Researcher: The target is a DUF6916 domain-containing protein from Pseudoalteromonas, possibly just one domain of it: MEKFNYDNLLGIVGSKAKVSAEQGGTELTIDAVERTSLHGNQWDAFCVVMKGSEDCPLMQGTYTLKHDAFDSVELLISPNSSTEYEIHVSRKIAN

The starting binder is an antibody Fv: VH: QVQLVQSGAEVKKPGSSVKVSCKAFGGSISDFAISWVRQAPGQGLEWMGRIIPARGTTNYAQKFQGRVTLIADKSTNTAYMELSSLRSEDTAVYYCAGLRTRQPLRIIYIWGQGTMVTVSS VL: DIQMTQSPSSLSASVGDRVTITCRASQGIEFSLAWYQQKPEKAPKSLIYAADFLLSGVPSRFSGSGSGTDFTLTISSLQPEDFATYYCQQYDDFPRTFGGGTKVEIK

Where do they meet?

Modeller: I number each chain sequentially and mark binder residues VH or VL; unmarked residues are the target's. VL covers the strands carrying K16, K18, G25 and E27, with salt bridges from VL D92 to K16 and VL D52 to K18. VH R50, VH R55 and VL R96 face the acidic loop residues E54 and D55. CDR-H3 lays VH L105 against a patch formed by G24, G25, T26, L58 and Y63. Every structure and outcome here is computed, and none is measured.

Researcher: Each round is compared with the baseline, the best design so far. What's the verdict on R to K at VH position 55 with S to R at VL position 32?

Modeller: Strongly unfavourable, with much weaker predicted binding. In the baseline, VH R55 forms a salt bridge with E54 and hydrogen-bonds to its backbone, while VL S32 hydrogen-bonds to K16 and E27. The variant cannot be placed reliably. A bulky, positive arginine beside K16 is a plausible problem, but either replacement could be responsible.

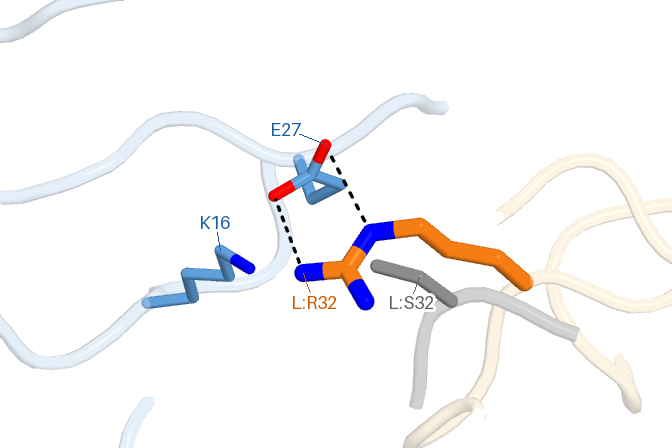
S to R at VL position 32 near K16 and E27, with the old side chain gray, the new one orange and target residues blue. The close-ups each come from a single predicted structure, whose polar contacts are dashed; the discussion ignores those that don't recur across predictions.

Researcher: Does L to F at VH position 105, with E to D at VL position 30, make this a weaker binder?

Modeller: Yes, it is predicted to be weaker. VH L105 fits the patch around T26 and Y63, and VL E30 reaches the backbone of K16. The new arrangement is uncertain, so I can only suggest that the ring is too bulky or the aspartate too short.

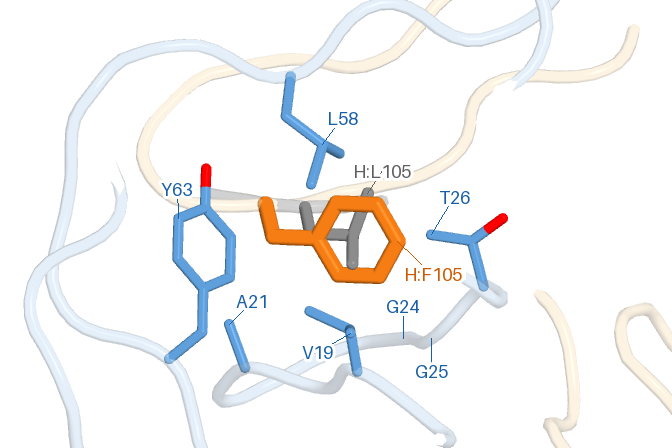
L to F at VH position 105, with G24, G25, T26, L58 and Y63.

Researcher: Tag A to L at VL position 50 as better, worse or a tie.

Modeller: Better, by a large predicted margin, and it becomes the baseline. This CDR-L2 position keeps its backbone hydrogen bond to K18, and leucine now also lies against G25, T26 and E27. It probably fills space that alanine leaves empty, outweighing the loss of contact between VL Y91 and E27.

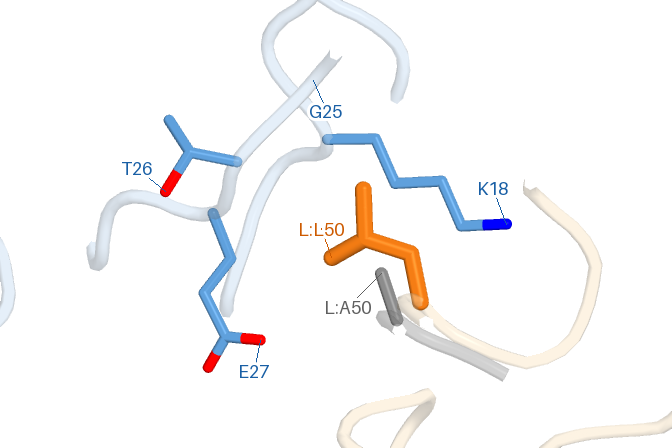
A to L at VL position 50, with K18, G25, T26 and E27.

Researcher: What's the verdict on Q to L at VH position 103 with F to E at VL position 53?

Modeller: Favourable: predicted binding improves, and both carry forward. VH Q103 touches M59, whereas VH L103 occupies the patch of G24, G25, T26, L58 and Y63, its backbone hydrogen-bonding to Y63 and the M59 backbone. VH L105 leaves G24 and G25 and joins VH R102 and VH P104 against M59. VL E53 gives up the phenylalanine's contacts with G24 and G25. The rearranged CDR-H3 may explain the gain, though neither replacement is tested alone.

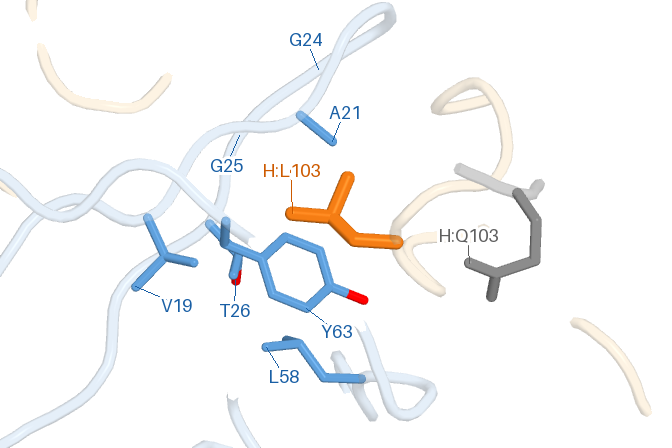
Q to L at VH position 103 near G24, T26, L58 and Y63, with the old binder laid onto the new pose.

Researcher: Does I to T at VH position 107, with Y to F at VL position 49, weaken binding?

Modeller: Yes, according to the prediction. VH T107 trades isoleucine's contact with G24 and G25 for a backbone hydrogen bond with Q23. In the framework, VL F49 still touches G25 but lacks the hydroxyl that bonds to its backbone. Both replacements seem to loosen the hold on the same short stretch.

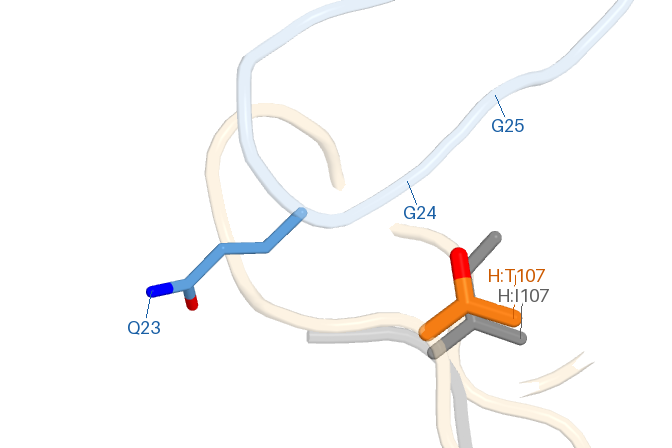
I to T at VH position 107, with Q23, G24 and G25.

Researcher: Better, worse or tie for I to H at VH position 107 with F to M at VL position 31?

Modeller: Far worse, as modelled. VH I107 rests against G24 and G25, and the ring of VL F31 spans K16, A17, K18 and E27. No dependable structure emerges for the variant. Flexible methionine may cover those strands less well than a flat ring, and histidine, like threonine, makes VH position 107 more polar.

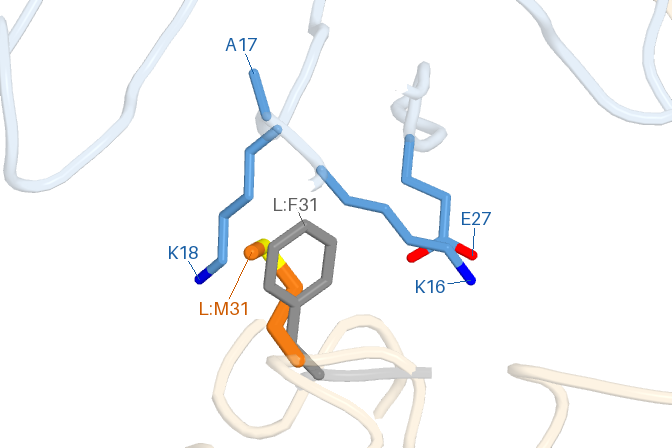
F to M at VL position 31, with K16, A17, K18 and E27.

Researcher: What's the verdict on P to N at VH position 104 with E to D at VL position 30?

Modeller: Very unfavourable, with much weaker binding expected. VH N104 loses proline's contact with M59 and only grazes A21. VH R102 also leaves M59, and VH L103 loses its backbone hydrogen bonds, which suggests that proline's rigidity holds the loop in shape. Meanwhile, the shorter VL D30 still touches K16 but loses S15 and the bond to the K16 backbone.

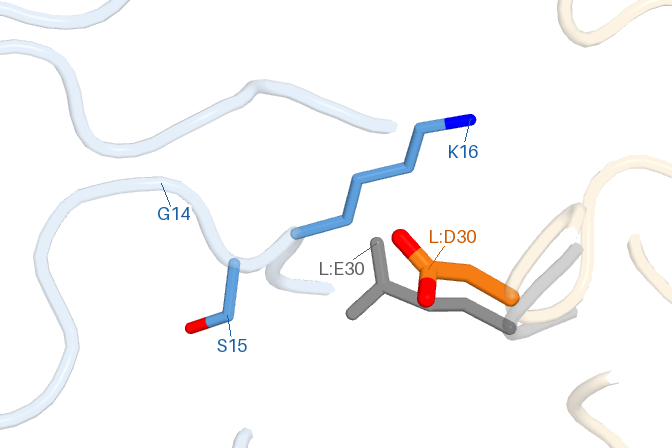
E to D at VL position 30, with G14, S15 and K16.

Researcher: Is binding weaker with I to V at VH position 52 and L to Y at VL position 50?

Modeller: Yes, far weaker in the prediction. VH I52 sits against E54 and D55, and VL L50 against G25, T26 and E27. The variant's contacts are unresolved. Valine may fall short of the acidic loop, or tyrosine may overfill the space that suits leucine.

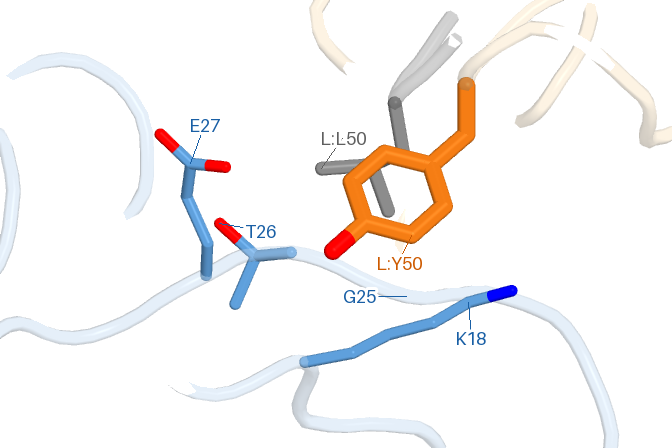
L to Y at VL position 50, with K18, G25, T26 and E27.

Researcher: How would you tag T to N at VH position 101 with E to Q at VL position 30?

Modeller: Better, as computed, so both join the baseline. VH N101 keeps threonine's contact with C56 and adds a hydrogen bond to the G25 backbone. VH L103 gains V19, while VH I107 leaves G24 and G25. VL Q30 preserves glutamate's contacts with S15 and K16, so reach may matter more there than charge. The credit cannot be divided from this pair alone.

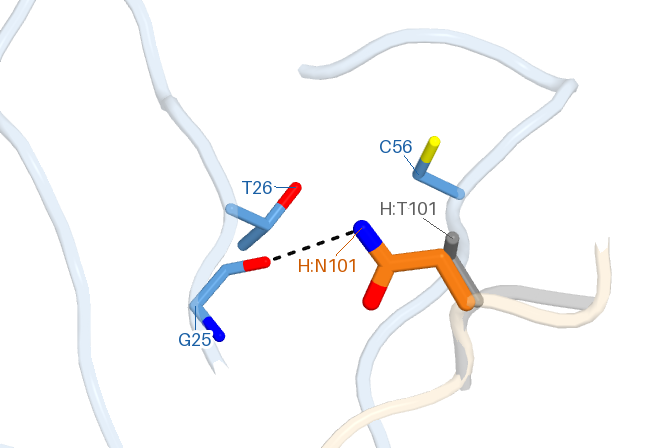
T to N at VH position 101, with G25, T26 and C56.

Researcher: What's the verdict on I to Y at VL position 29?

Modeller: Strongly unfavourable for predicted binding. Either side chain scarcely reaches K16, so direct contact doesn't explain it. However, VL Q30 loses S15 and its bond to the K16 backbone, VH L103 loses V19, and VL D92 comes close to the similarly charged E27. VL F31 gains a backbone hydrogen bond to E27, apparently not enough. I infer that tyrosine distorts CDR-L1 and its surroundings.

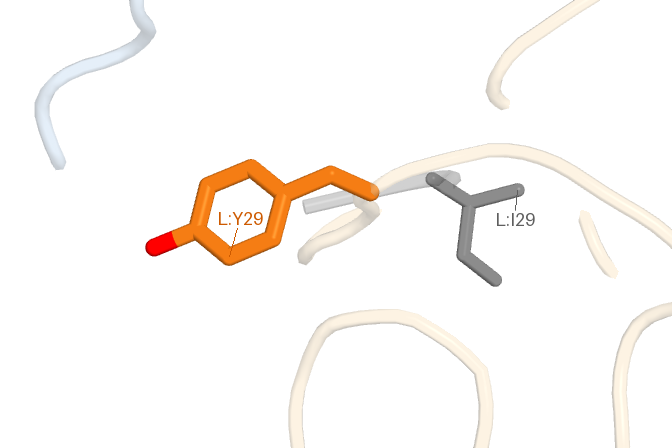
I to Y at VL position 29, with no target residue near enough to draw.

Researcher: Do R to N at VH position 55 and T to K at VH position 57 make it a weaker binder?

Modeller: No, predicted binding is about the same, and the baseline stays. VH N55 loses arginine's salt bridge and hydrogen bond with E54, but VH K57 makes a salt bridge to E54 in place of threonine's hydrogen bond. The positive charge can apparently come from either CDR-H2 position.

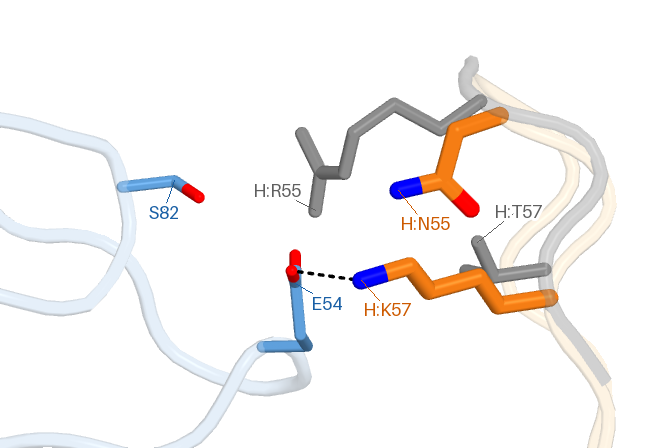
R to N at VH position 55 and T to K at VH position 57, with E54 and S82.

Researcher: Tag R to K at VH position 55 with N to T at VH position 101.

Modeller: Worse, in the prediction. VH K55 keeps the E54 salt bridge and gains a hydrogen bond to S82, but loses the one to the E54 backbone. VH T101 drops the bond to G25, although VH I107 returns to G24 and G25. This fits a role for hydrogen bonds to the target's backbone, without showing which loss matters more.

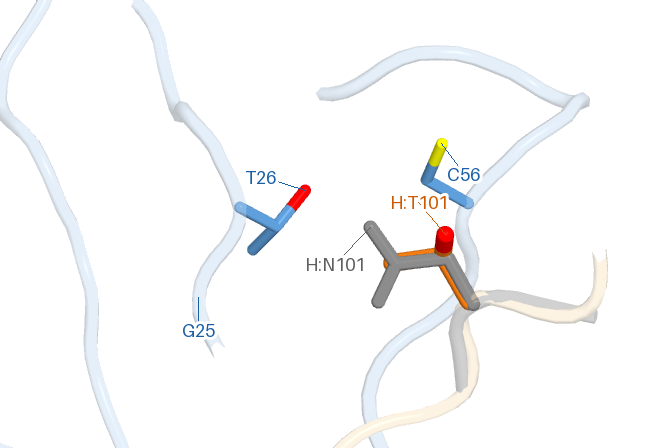
N to T at VH position 101, with G25, T26 and C56.

Researcher: What's the verdict on R to H at VH position 50 with L to F at VH position 103?

Modeller: Unfavourable, with a large predicted loss. Histidine is shorter and mostly uncharged, and VH H50 forfeits the salt bridge to D55. VH F103 still occupies the patch, touching A21 and L58 instead of V19, but its backbone no longer bonds to M59 or Y63. Either loss could be costly.

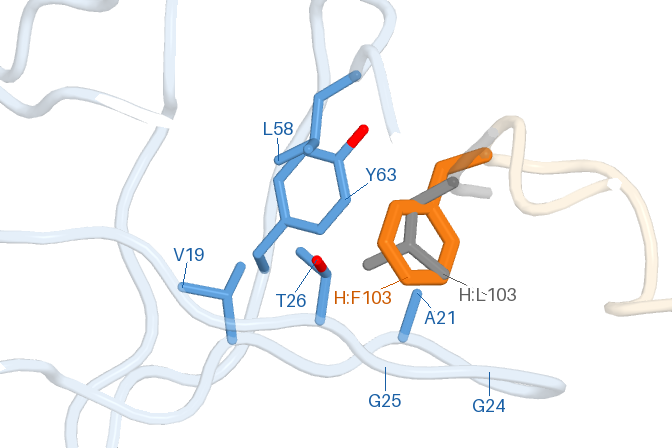
L to F at VH position 103, with V19, A21, T26, L58 and Y63.

Researcher: Does L to G at VH position 99, with L to E at VL position 50, weaken binding?

Modeller: Yes, it is expected to be far weaker. VH L99 only brushes C56, while VL L50 covers G25, T26 and E27. With no trustworthy placement for the variant, the reasons are guesses: glutamate could repel E27, and glycine could make the base of CDR-H3 too flexible.

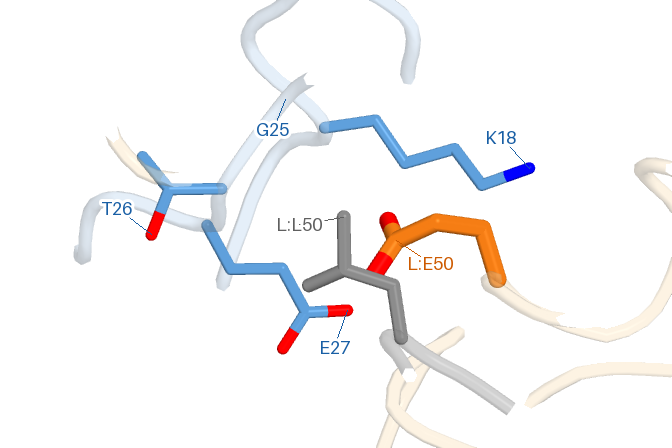
L to E at VL position 50, with K18, G25, T26 and E27.

Researcher: Better, worse or tie for I to M at VH position 52 with D to S at VL position 52?

Modeller: Worse, by a wide computed margin. VL S52 reduces the salt bridge with K18 to a hydrogen bond. VH M52 still meets E54 and D55, and VH L103 gains L58, but VH R55 and VH T57 no longer nestle against E54. The missing charge pair and a looser fit around E54 may both contribute.

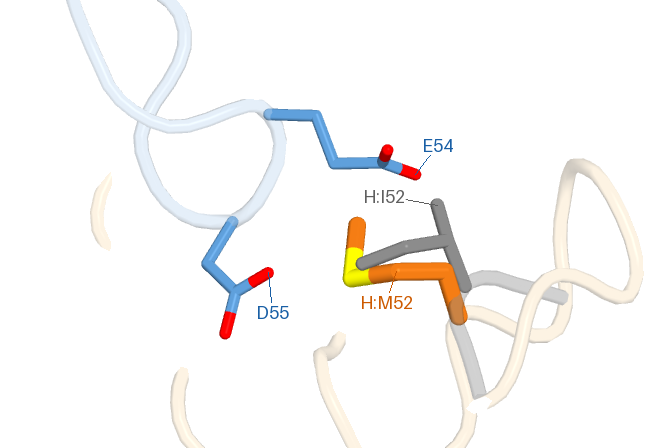
I to M at VH position 52, with E54 and D55.

Researcher: What's the verdict on R to V at VH position 106?

Modeller: Neutral. Predicted binding is essentially unchanged, so the baseline keeps arginine. VH R106 leans on Q23 and valine hardly reaches it, which suggests that this contact contributes little.

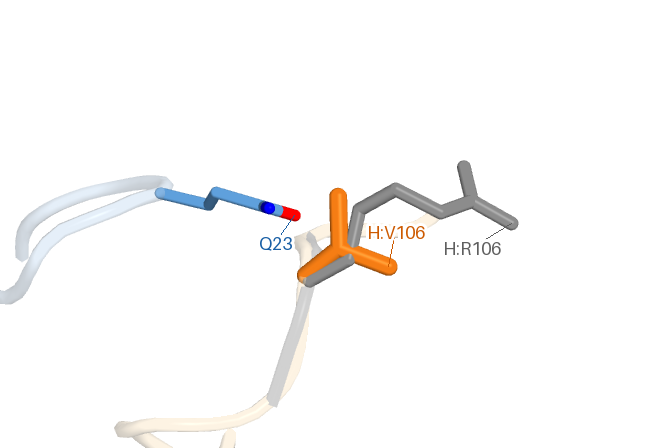
R to V at VH position 106, with Q23.

Researcher: Which design is best overall?

Modeller: The one carrying VH N101, VH L103, VL Q30, VL L50 and VL E53. Its interface is modelled with confidence, and it is predicted to bind far better than the start: VH: QVQLVQSGAEVKKPGSSVKVSCKAFGGSISDFAISWVRQAPGQGLEWMGRIIPARGTTNYAQKFQGRVTLIADKSTNTAYMELSSLRSEDTAVYYCAGLRNRLPLRIIYIWGQGTMVTVSS VL: DIQMTQSPSSLSASVGDRVTITCRASQGIQFSLAWYQQKPEKAPKSLIYLADELLSGVPSRFSGSGSGTDFTLTISSLQPEDFATYYCQQYDDFPRTFGGGTKVEIK

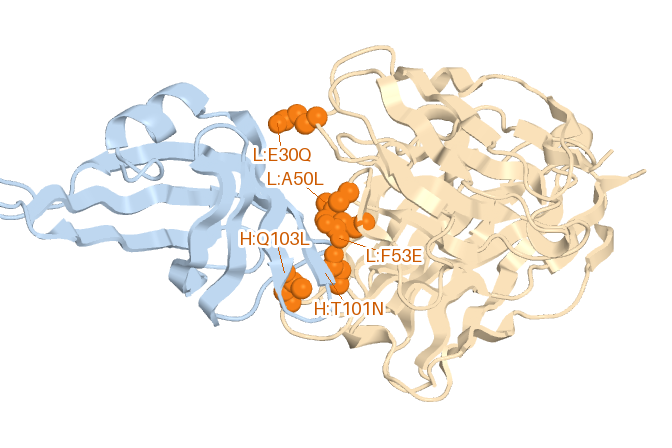
The whole final complex, with the target pale blue, the binder pale orange and side chains that differ from the start as orange spheres.

Researcher: What does this target want from a binder?

Modeller: The predictions favour medium-sized nonpolar side chains around G25 and T26: most clearly leucine at VL 50, and probably leucine at VH 103, supported by VH P104. They also favour designs whose polar side chains reach the target's backbone, with VH N101 and VL Y49 at G25 and VL Q30 at K16. Nearby, the best design keeps aromatic VL F31 and small, polar VL S32.

Charges are best matched locally: VL D92 and VL D52 for K16 and K18, VH R50 and VL R96 for D55, and VH R55 or VH K57 for E54, with VH I52 against that acidic loop. VH 106 looks tolerant.

The predictions argue against tyrosine at VL 29, even though that position hardly meets the target. Less certainly, because these replacements come in pairs, they argue against aromatic rings at VL 50, VH 103 or VH 105, an acid at VL 50, arginine at VL 32, a shorter side chain at VL 30, and giving up the salt bridges to K18 or D55.